The surface covered by this binder lay across helices and neighbouring loops of an ImmA/IrrE family metallo-endopeptidase from Lactobacillaceae, mixing aromatic and aliphatic side chains with charged ones. Every structure and outcome here was computed, so each verdict reflects a prediction and not a measurement.

The target sequence: MNDFIKSIVKTVTERYGTSDPFVIADKSGISIRYVPFDKEPLGQAINFHGQPMILIADILKDSRQRYFVCAHELGHAIEHEDLAGYYASNNHNKGKIEVEADKFAVVLLSELYVEENDDYPHNWSDLVHSYGFPSWNGSQII

The starting minibinder: NDLDDDEPEDGGIARRIARRFIIVLIDIINDPDSAEGLKRLARNSIEEAFSDRSFARKIYDEVR

Structure prediction before any mutation:
């Protein structure tokens, strides 16, 4: 399980020369489309007529958060053969697999951070600011 | 309501986010194949999650 995520990230990064999830998707034949999701979801991995696709909410087009969303959905697309198993809005098992996609996003985007900054992110705040991961928001917990 | 425990917890949303990613970060720390920089990020991120108030420190102790 842990070997699987690390192995996949290493493989795709070596194969494509980068850890950028948008470049990896493009070179892997996974189409990325920005769509006007009304309220949810922020991202979705699907297969449309045999074409694997990652859909990203168009409100994220200029947001660093598109990186987290793309990496998370790319994790679903790569780890889980057939995107058919993760049609996000009704996937009753999505919660069980979200941890794996989250780990993929953390590992992949940490490698992208190295690519861009010559060192790993120092802490969670670096991932939040660089790639739009959810913040802890612990300073105002009532 | 659903959030009414006998032992009430503060910051339900922050706790869910911490629980979601703390599991990932601990898994990274415990994976012998994780790069040292990645393990350092994970440890610092857990420390950052607990940097405010005694509640953050409680979560860290609970997850260990």
């Amino acid at each position: 399980m842990n070997d699987f995520i690390k192995s996949i990230v290493k493989t795709v990064t070596e194969r494509y020369g980068t850890s950028d999830p948008f470049v990896i998707a493009d070179k892997s034949g996974i189409s990325i489309r920005y769509v006007p999701f009304d309220k949810e979801p922020l991202g979705q991995a699907i297969n449309f007529h045999g074409q694997p696709m990652i859909l990203i909410a168009d409100i994220l087009k200029d947001s660093r958060q598109r990186y987290f969303v793309c990496a998370h959905e790319l994790g679903h697309a790569i780890e889980h053969e057939d995107l058919a198993g993760y049609y996000a809005s009704n996937n009753h098992n999505k919660g069980k697999i979200e941890v794996e996609a989250d780990k993929f996003a953390v590992v992949l985007l940490s490698e992208l951070y190295v690519e861009e900054n010559d060192d790993y992110p120092h802490n969670w705040s670096d991932l939040v600011h660089s790639y739009g991961f959810p913040s802890w928001n612990g300073s105002q917990i009532i | 309501n659903d959030l009414d425990d006998d032992e009430p917890e503060d910051g339900g949303i922050a706790r869910r986010i911490a629980r979601r990613f703390i599991i990932v970060l601990i898994d990274i720390i415990n994976d012998p194949d994780s790069a040292e920089g990645l393990k350092r990020l994970a440890r610092n991120s857990i420390e950052e999650a607990f940097s405010d108030r005694s509640f953050a420190r409680k979560i860290y102790d609970e997850v260990r």

The binder presented two helices to this surface. Each round made substitutions in the parent, the best design up to that point, and was compared with it.

## Round 1

A18S+I23L+L25R+L41H sharply reduced predicted binding. In the parent, binder Ala18 and Leu25 lay against target Trp136, and Leu41 against target Pro121, Asn123 and Leu127. Polar groups may have suited these largely nonpolar sites poorly, but the variant could not be placed reliably enough to tell.

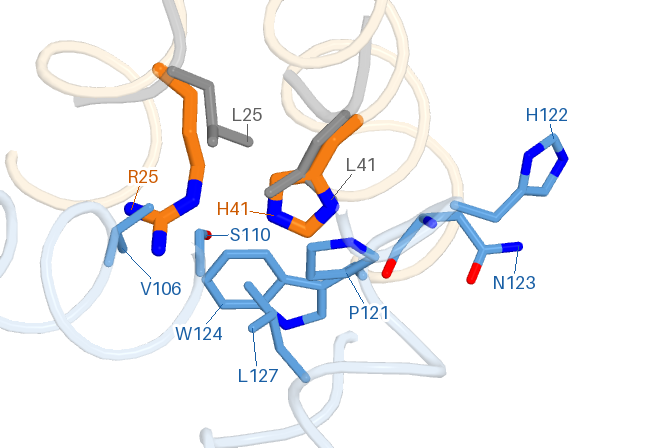
L41H and L25R are overlaid on the parent's pose near target Pro121, Trp124 and Leu127, with old side chains gray, new ones orange and target residues blue. These views use one predicted model apiece and draw its polar contacts as dashes; the description keeps to bonds found in a majority of the models.

## Round 2

With L41R+N44V, computed binding went far down, again without a dependable pose. Valine could not reproduce the side-chain hydrogen bonding of binder Asn44 to target His122, and arginine brought charge to a packing position. Either could have mattered.

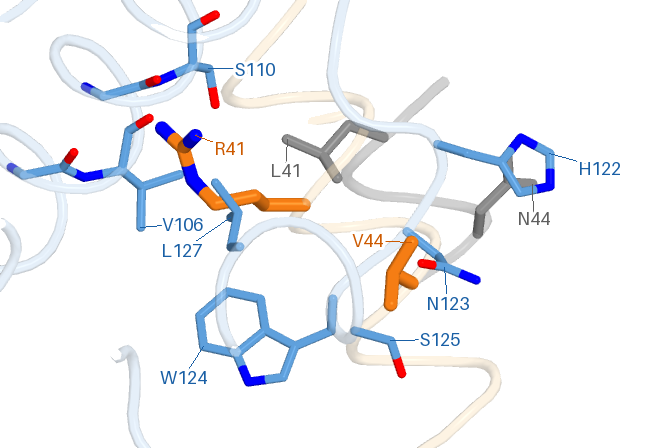
L41R and N44V are overlaid on the parent's pose near target His122, Asn123 and Leu127.

## Round 3

D31N+L41I+E48Q+A49P greatly reduced predicted binding. Binder Asn31 replaced a like-charge pairing with target Asp3 by a hydrogen bond, but the pose moved. Ile41 missed target Leu127, Gln48 gave up the hydrogen bonds to target Trp124 and Ser125, and Pro49 left target Trp136. The second helix's losses presumably outweighed any gain.

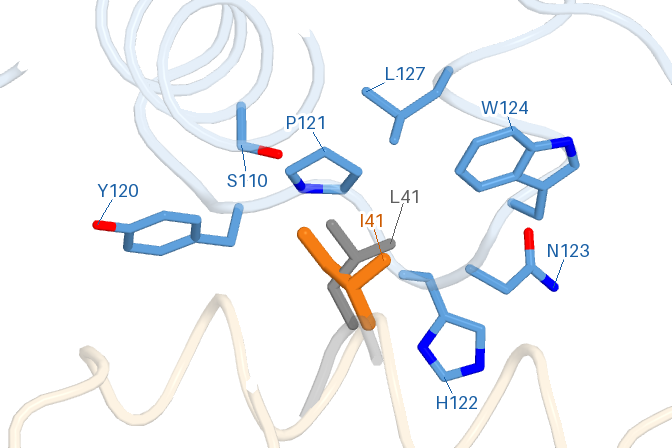
L41I is shown with target Pro121, Asn123 and Leu127.

## Round 4

D2N left predicted binding essentially unchanged. Neither side chain, in the binder's opening loop, held steady contact with the target. The starting design remained the parent.

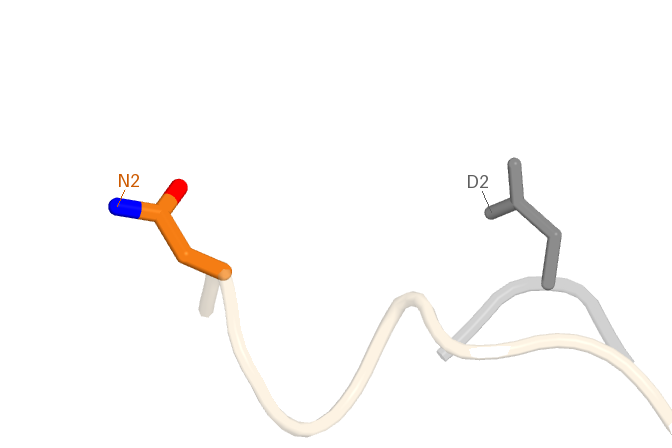
D2N is shown with the old binder overlaid on the new pose and no target residue close enough to draw.

## Round 5

A35P+L41F improved predicted binding and became the parent. Binder Pro35 rested on target Tyr120, as alanine had. In a shifted pose, Phe41 kept leucine's partners and also reached target Val106 and Trp124. The larger ring probably filled this hydrophobic site better, although its effect was not separated from the proline's.

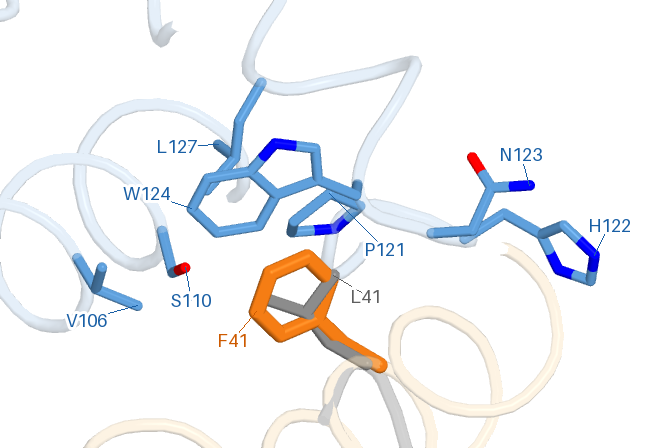
L41F is shown among target Val106, Pro121, Trp124 and Leu127.

## Round 6

Computed binding went up with N1Q+I17R+D27E+L38F, and all four were carried forward. Binder Arg17 traded packing on target Pro134 for packing on Phe68 and a salt bridge to Asp102. The longer Glu27 paired with target Lys103, where aspartate had just been hydrogen-bonding to target Asn2. Binder Phe38 extended beyond target Tyr120 to Val107 and Ser110, while Gln1 made no lasting contact. No single substitution could claim the gain.

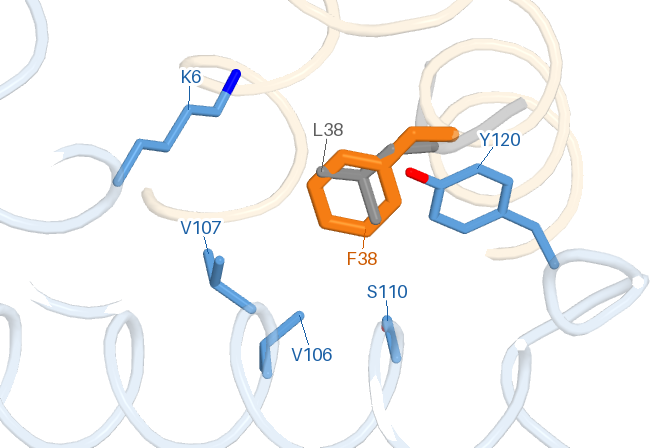
L38F is shown beside target Val107, Ser110 and Tyr120.

## Round 7

E27Q reduced predicted binding. The binder's salt bridge to target Lys103 became a hydrogen bond from a neutral amide, suggesting that the charge helped. However, binder Ile13 also lost its packing on target Pro134 and Trp136, which complicated that reading.

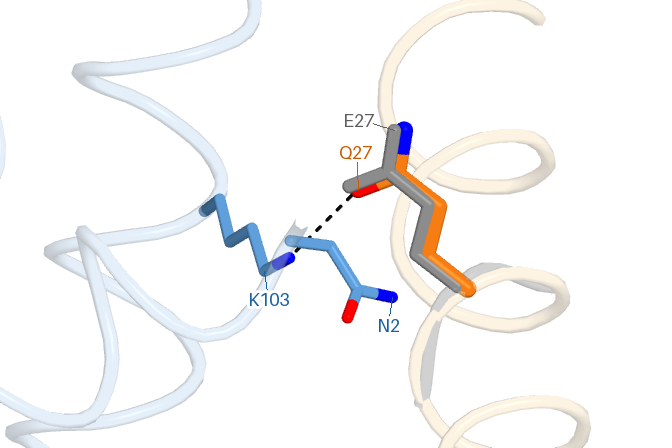
E27Q is shown with target Asn2 and Lys103.

## Round 8

Predicted binding held about level with F21Y+P35I+N44D+R53K. Binder Tyr21 stayed among target Phe68, Trp124, Pro134 and Trp136 but lost Val106 and Phe133. Ile35 still met target Tyr120, Asp44 only grazed target His122 and Asn123, and Lys53 packed on target Trp136 without arginine's hydrogen bond. The combination was tolerated but not kept.

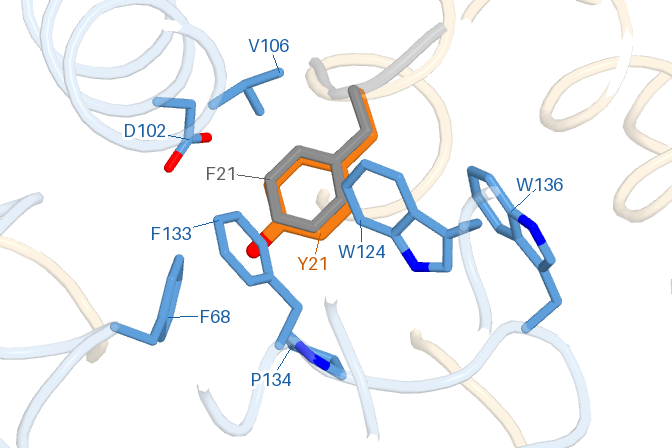
F21Y is shown among target Phe68, Trp124, Pro134 and Trp136.

## Round 9

F41S+S45I sent computed binding down. Binder Ser41 made a hydrogen bond to the backbone of target Pro121 but surrendered the ring's broad packing. Binder Ile45 packed on target Asn123, Trp124 and Trp136, yet lacked the hydroxyl that had bonded to the Trp124 backbone. The pose shifted, and the exchanged chemistries apparently suited the two sites less well.

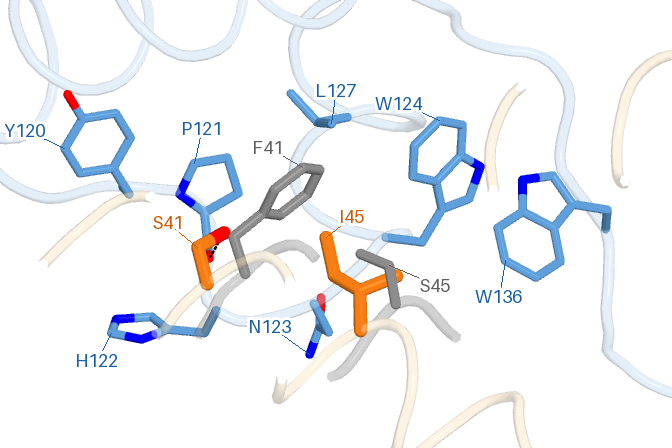
F41S and S45I are shown near target Pro121, Trp124, Leu127 and Trp136.

## Round 10

A49P on its own reduced predicted binding. Binder Ala49 had sat against target Trp136, which proline only brushed. Proline lacks a backbone amide hydrogen and may have distorted the second helix, consistent with Ser45 losing its backbone hydrogen bond to that same tryptophan.

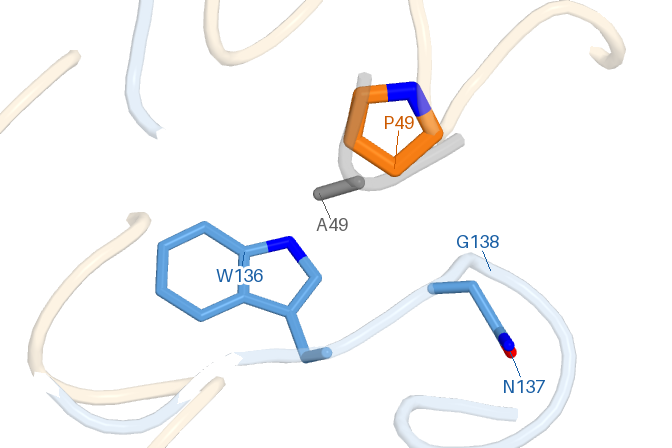
A49P is shown beside target Trp136, Asn137 and Gly138.

## Round 11

The reversion F38L made no clear difference to predicted binding. Binder Leu38 kept target Tyr120 and let go of Val107 and Ser110. Those extra contacts therefore seemed dispensable, although the parent retained Phe38.

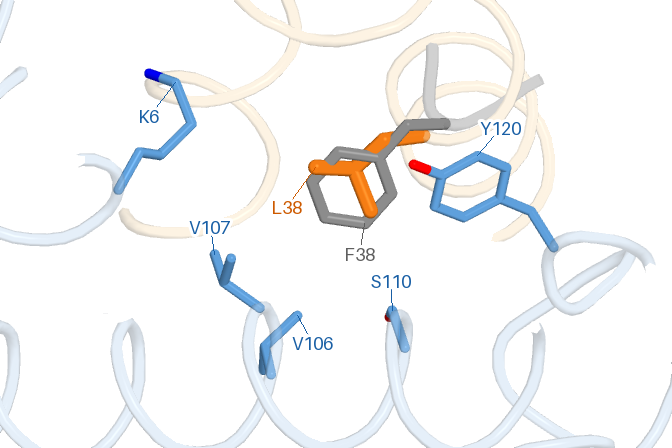
F38L is shown with target Val107, Ser110 and Tyr120.

## Round 12

Under I13V+P35F, computed binding went down. The shorter binder Val13 lost isoleucine's contacts with target Pro134 and Trp136, while Phe35 still lay on target Tyr120. The pose also moved, so either the trimmed side chain or the bulkier loop could have been responsible.

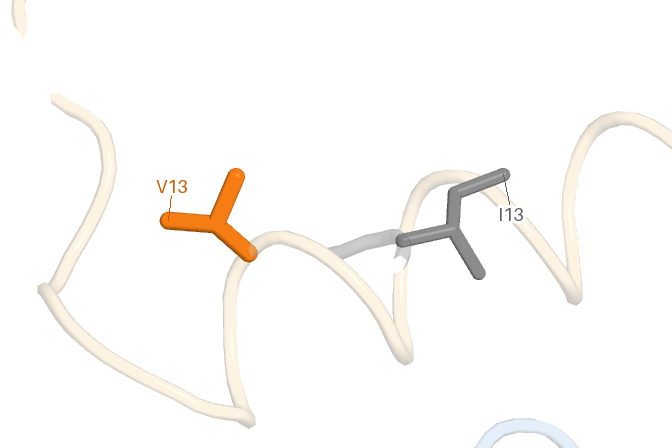
I13V is shown with the old binder overlaid on the new pose and no target residue near enough to draw.

## Round 13

R17Q+R20L+P35D+A49S reduced predicted binding. Both binder arginines had formed salt bridges with target Asp102; now Gln17 had no stable partner and Leu20 touched only target Val99. Binder Asp35 stayed on target Tyr120, and Ser49 added hydrogen bonds to target Trp136 and Gly138. Removing both positive charges from this acidic patch was a plausible cause.

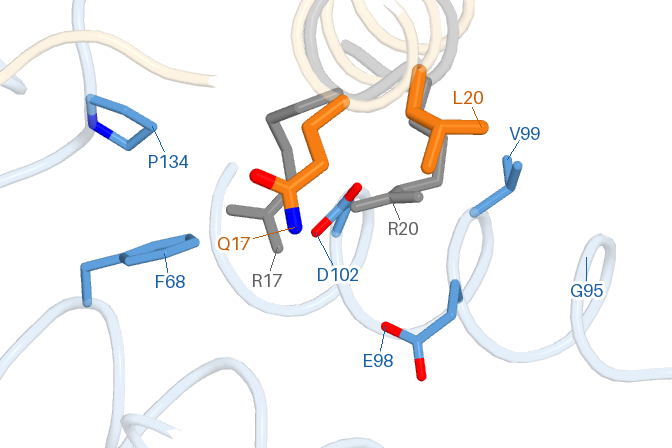
R17Q and R20L are shown near target Phe68, Glu98, Val99 and Asp102.

## Round 14

R53E lowered computed binding. Binder Arg53, in the loop after the second helix, had packed on target Trp136 and hydrogen-bonded to its backbone. Glutamate did neither, probably because a carboxylate cannot donate that bond and is a poor partner for an aromatic face.

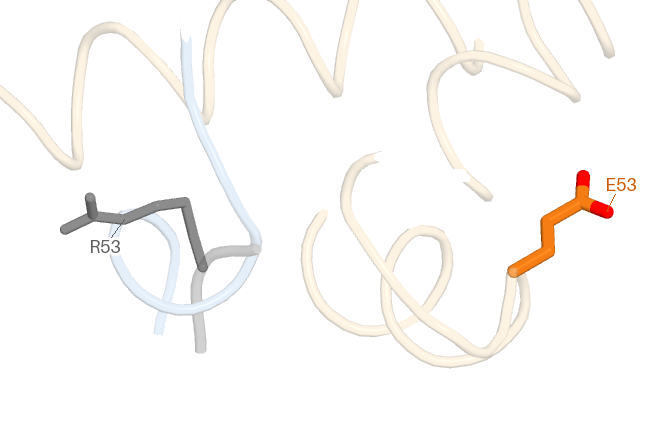
R53E is shown with the old binder overlaid on the new pose and no target residue within drawing range.

## Round 15

I22M+E27Q left predicted binding about where it was. Binder Gln27 again only hydrogen-bonded to target Lys103. In a shifted pose, binder Met22 packed on target Trp136 and Ile141, where isoleucine had only grazed Trp136. Since E27Q alone had been costly, methionine appeared to compensate, but the pair was not adopted.

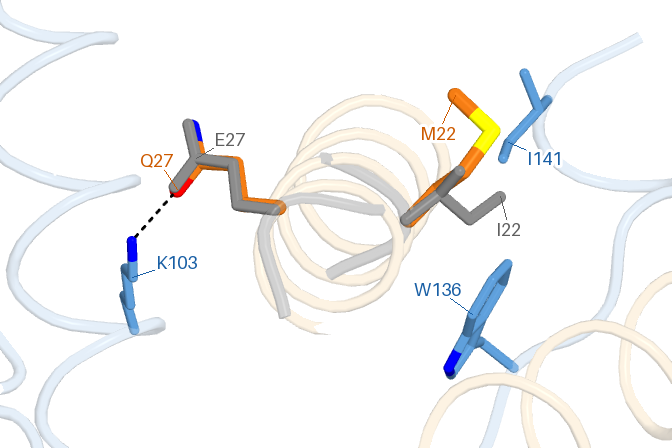
I22M and E27Q are shown with target Lys103, Trp136 and Ile141.

## Round 16

R53Y improved predicted binding and gave a new parent. Binder Tyr53 packed on target Trp136 without the backbone hydrogen bond, suggesting that an aromatic partner served this ring better than arginine did. Elsewhere, binder Arg17 moved from target Phe68 to Pro134, and Glu48 gained packing on target Ser125. Binder Ile13 lost its contacts here too, so they were apparently not essential.

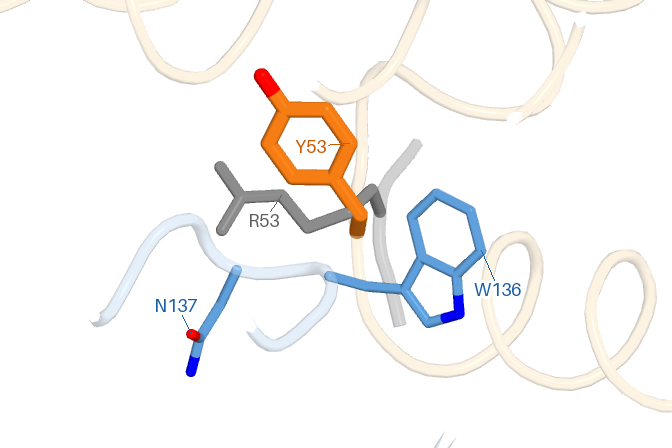
R53Y is shown beside target Trp136 and Asn137.

## Round 17

Predicted binding was reduced by R17E+A18K+L25A+D31E. Binder Glu17 scarcely reached target Pro134 and lost arginine's hydrogen bond to the target's Gly138 backbone, while Ala25 withdrew from target Trp124 and Trp136. Binder Lys18 added a hydrogen bond to the Trp136 backbone, and Glu31 a salt bridge to target Lys103. These polar gains seemingly could not repay the lost packing.

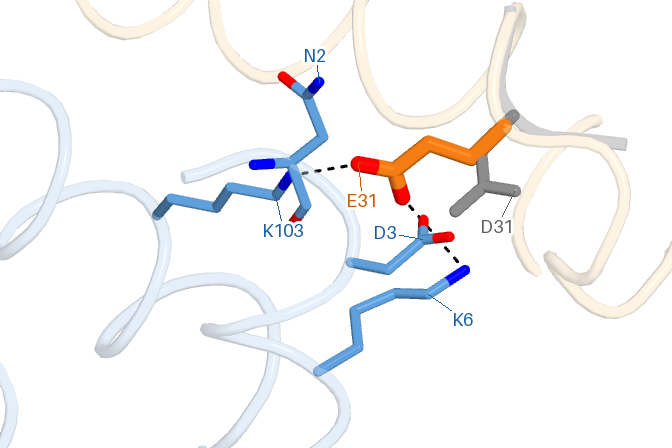
D31E is shown with target Asp3, Lys6 and Lys103.

## What the predictions favor

The best design came from round 16 and carried N1Q+I17R+D27E+A35P+L38F+L41F+R53Y. Its predicted binding was far above the start's, with a confidently modelled interface.

Its sequence: QDLDDDEPEDGGIARRRARRFIIVLIEIINDPDSPEGFKRFARNSIEEAFSDYSFARKIYDEVR

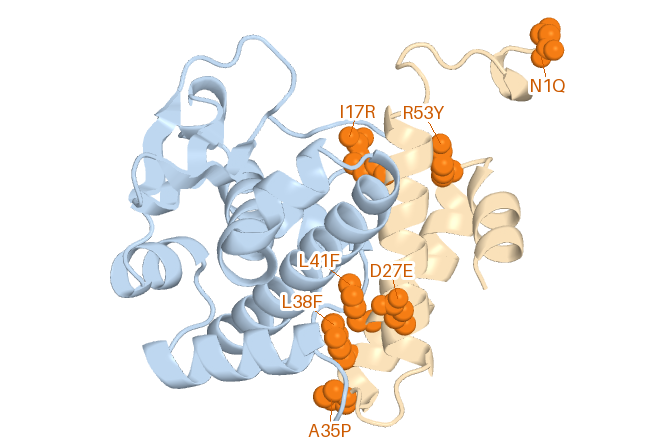
The final complex is shown with the target pale blue, the binder pale orange and side chains that differ from the start as orange spheres.

The predictions favored hydrophobic cover for target Trp124 and Trp136, supplied by an aromatic ring at binder position 21, leucine at 25, alanines at 18 and 49, and tyrosine at 53. Binder Phe41 covered the adjoining site formed by target Val106, Pro121 and Leu127, while either leucine or phenylalanine served at binder position 38.

Around that core, the favored design placed binder Arg20 against target Asp102 and binder Glu27 against target Lys103. Binder Ser45 and Glu48 supplied hydrogen bonds to the backbone at target Trp124 and Ser125.

The clearest things to avoid, each tested alone, were proline at binder position 49, glutamate at 53 and an uncompensated glutamine at 27. Polar residues at 41, alanine or arginine at 25, and the loss of both Arg17 and Arg20 also accompanied reduced predicted binding, though only in combinations.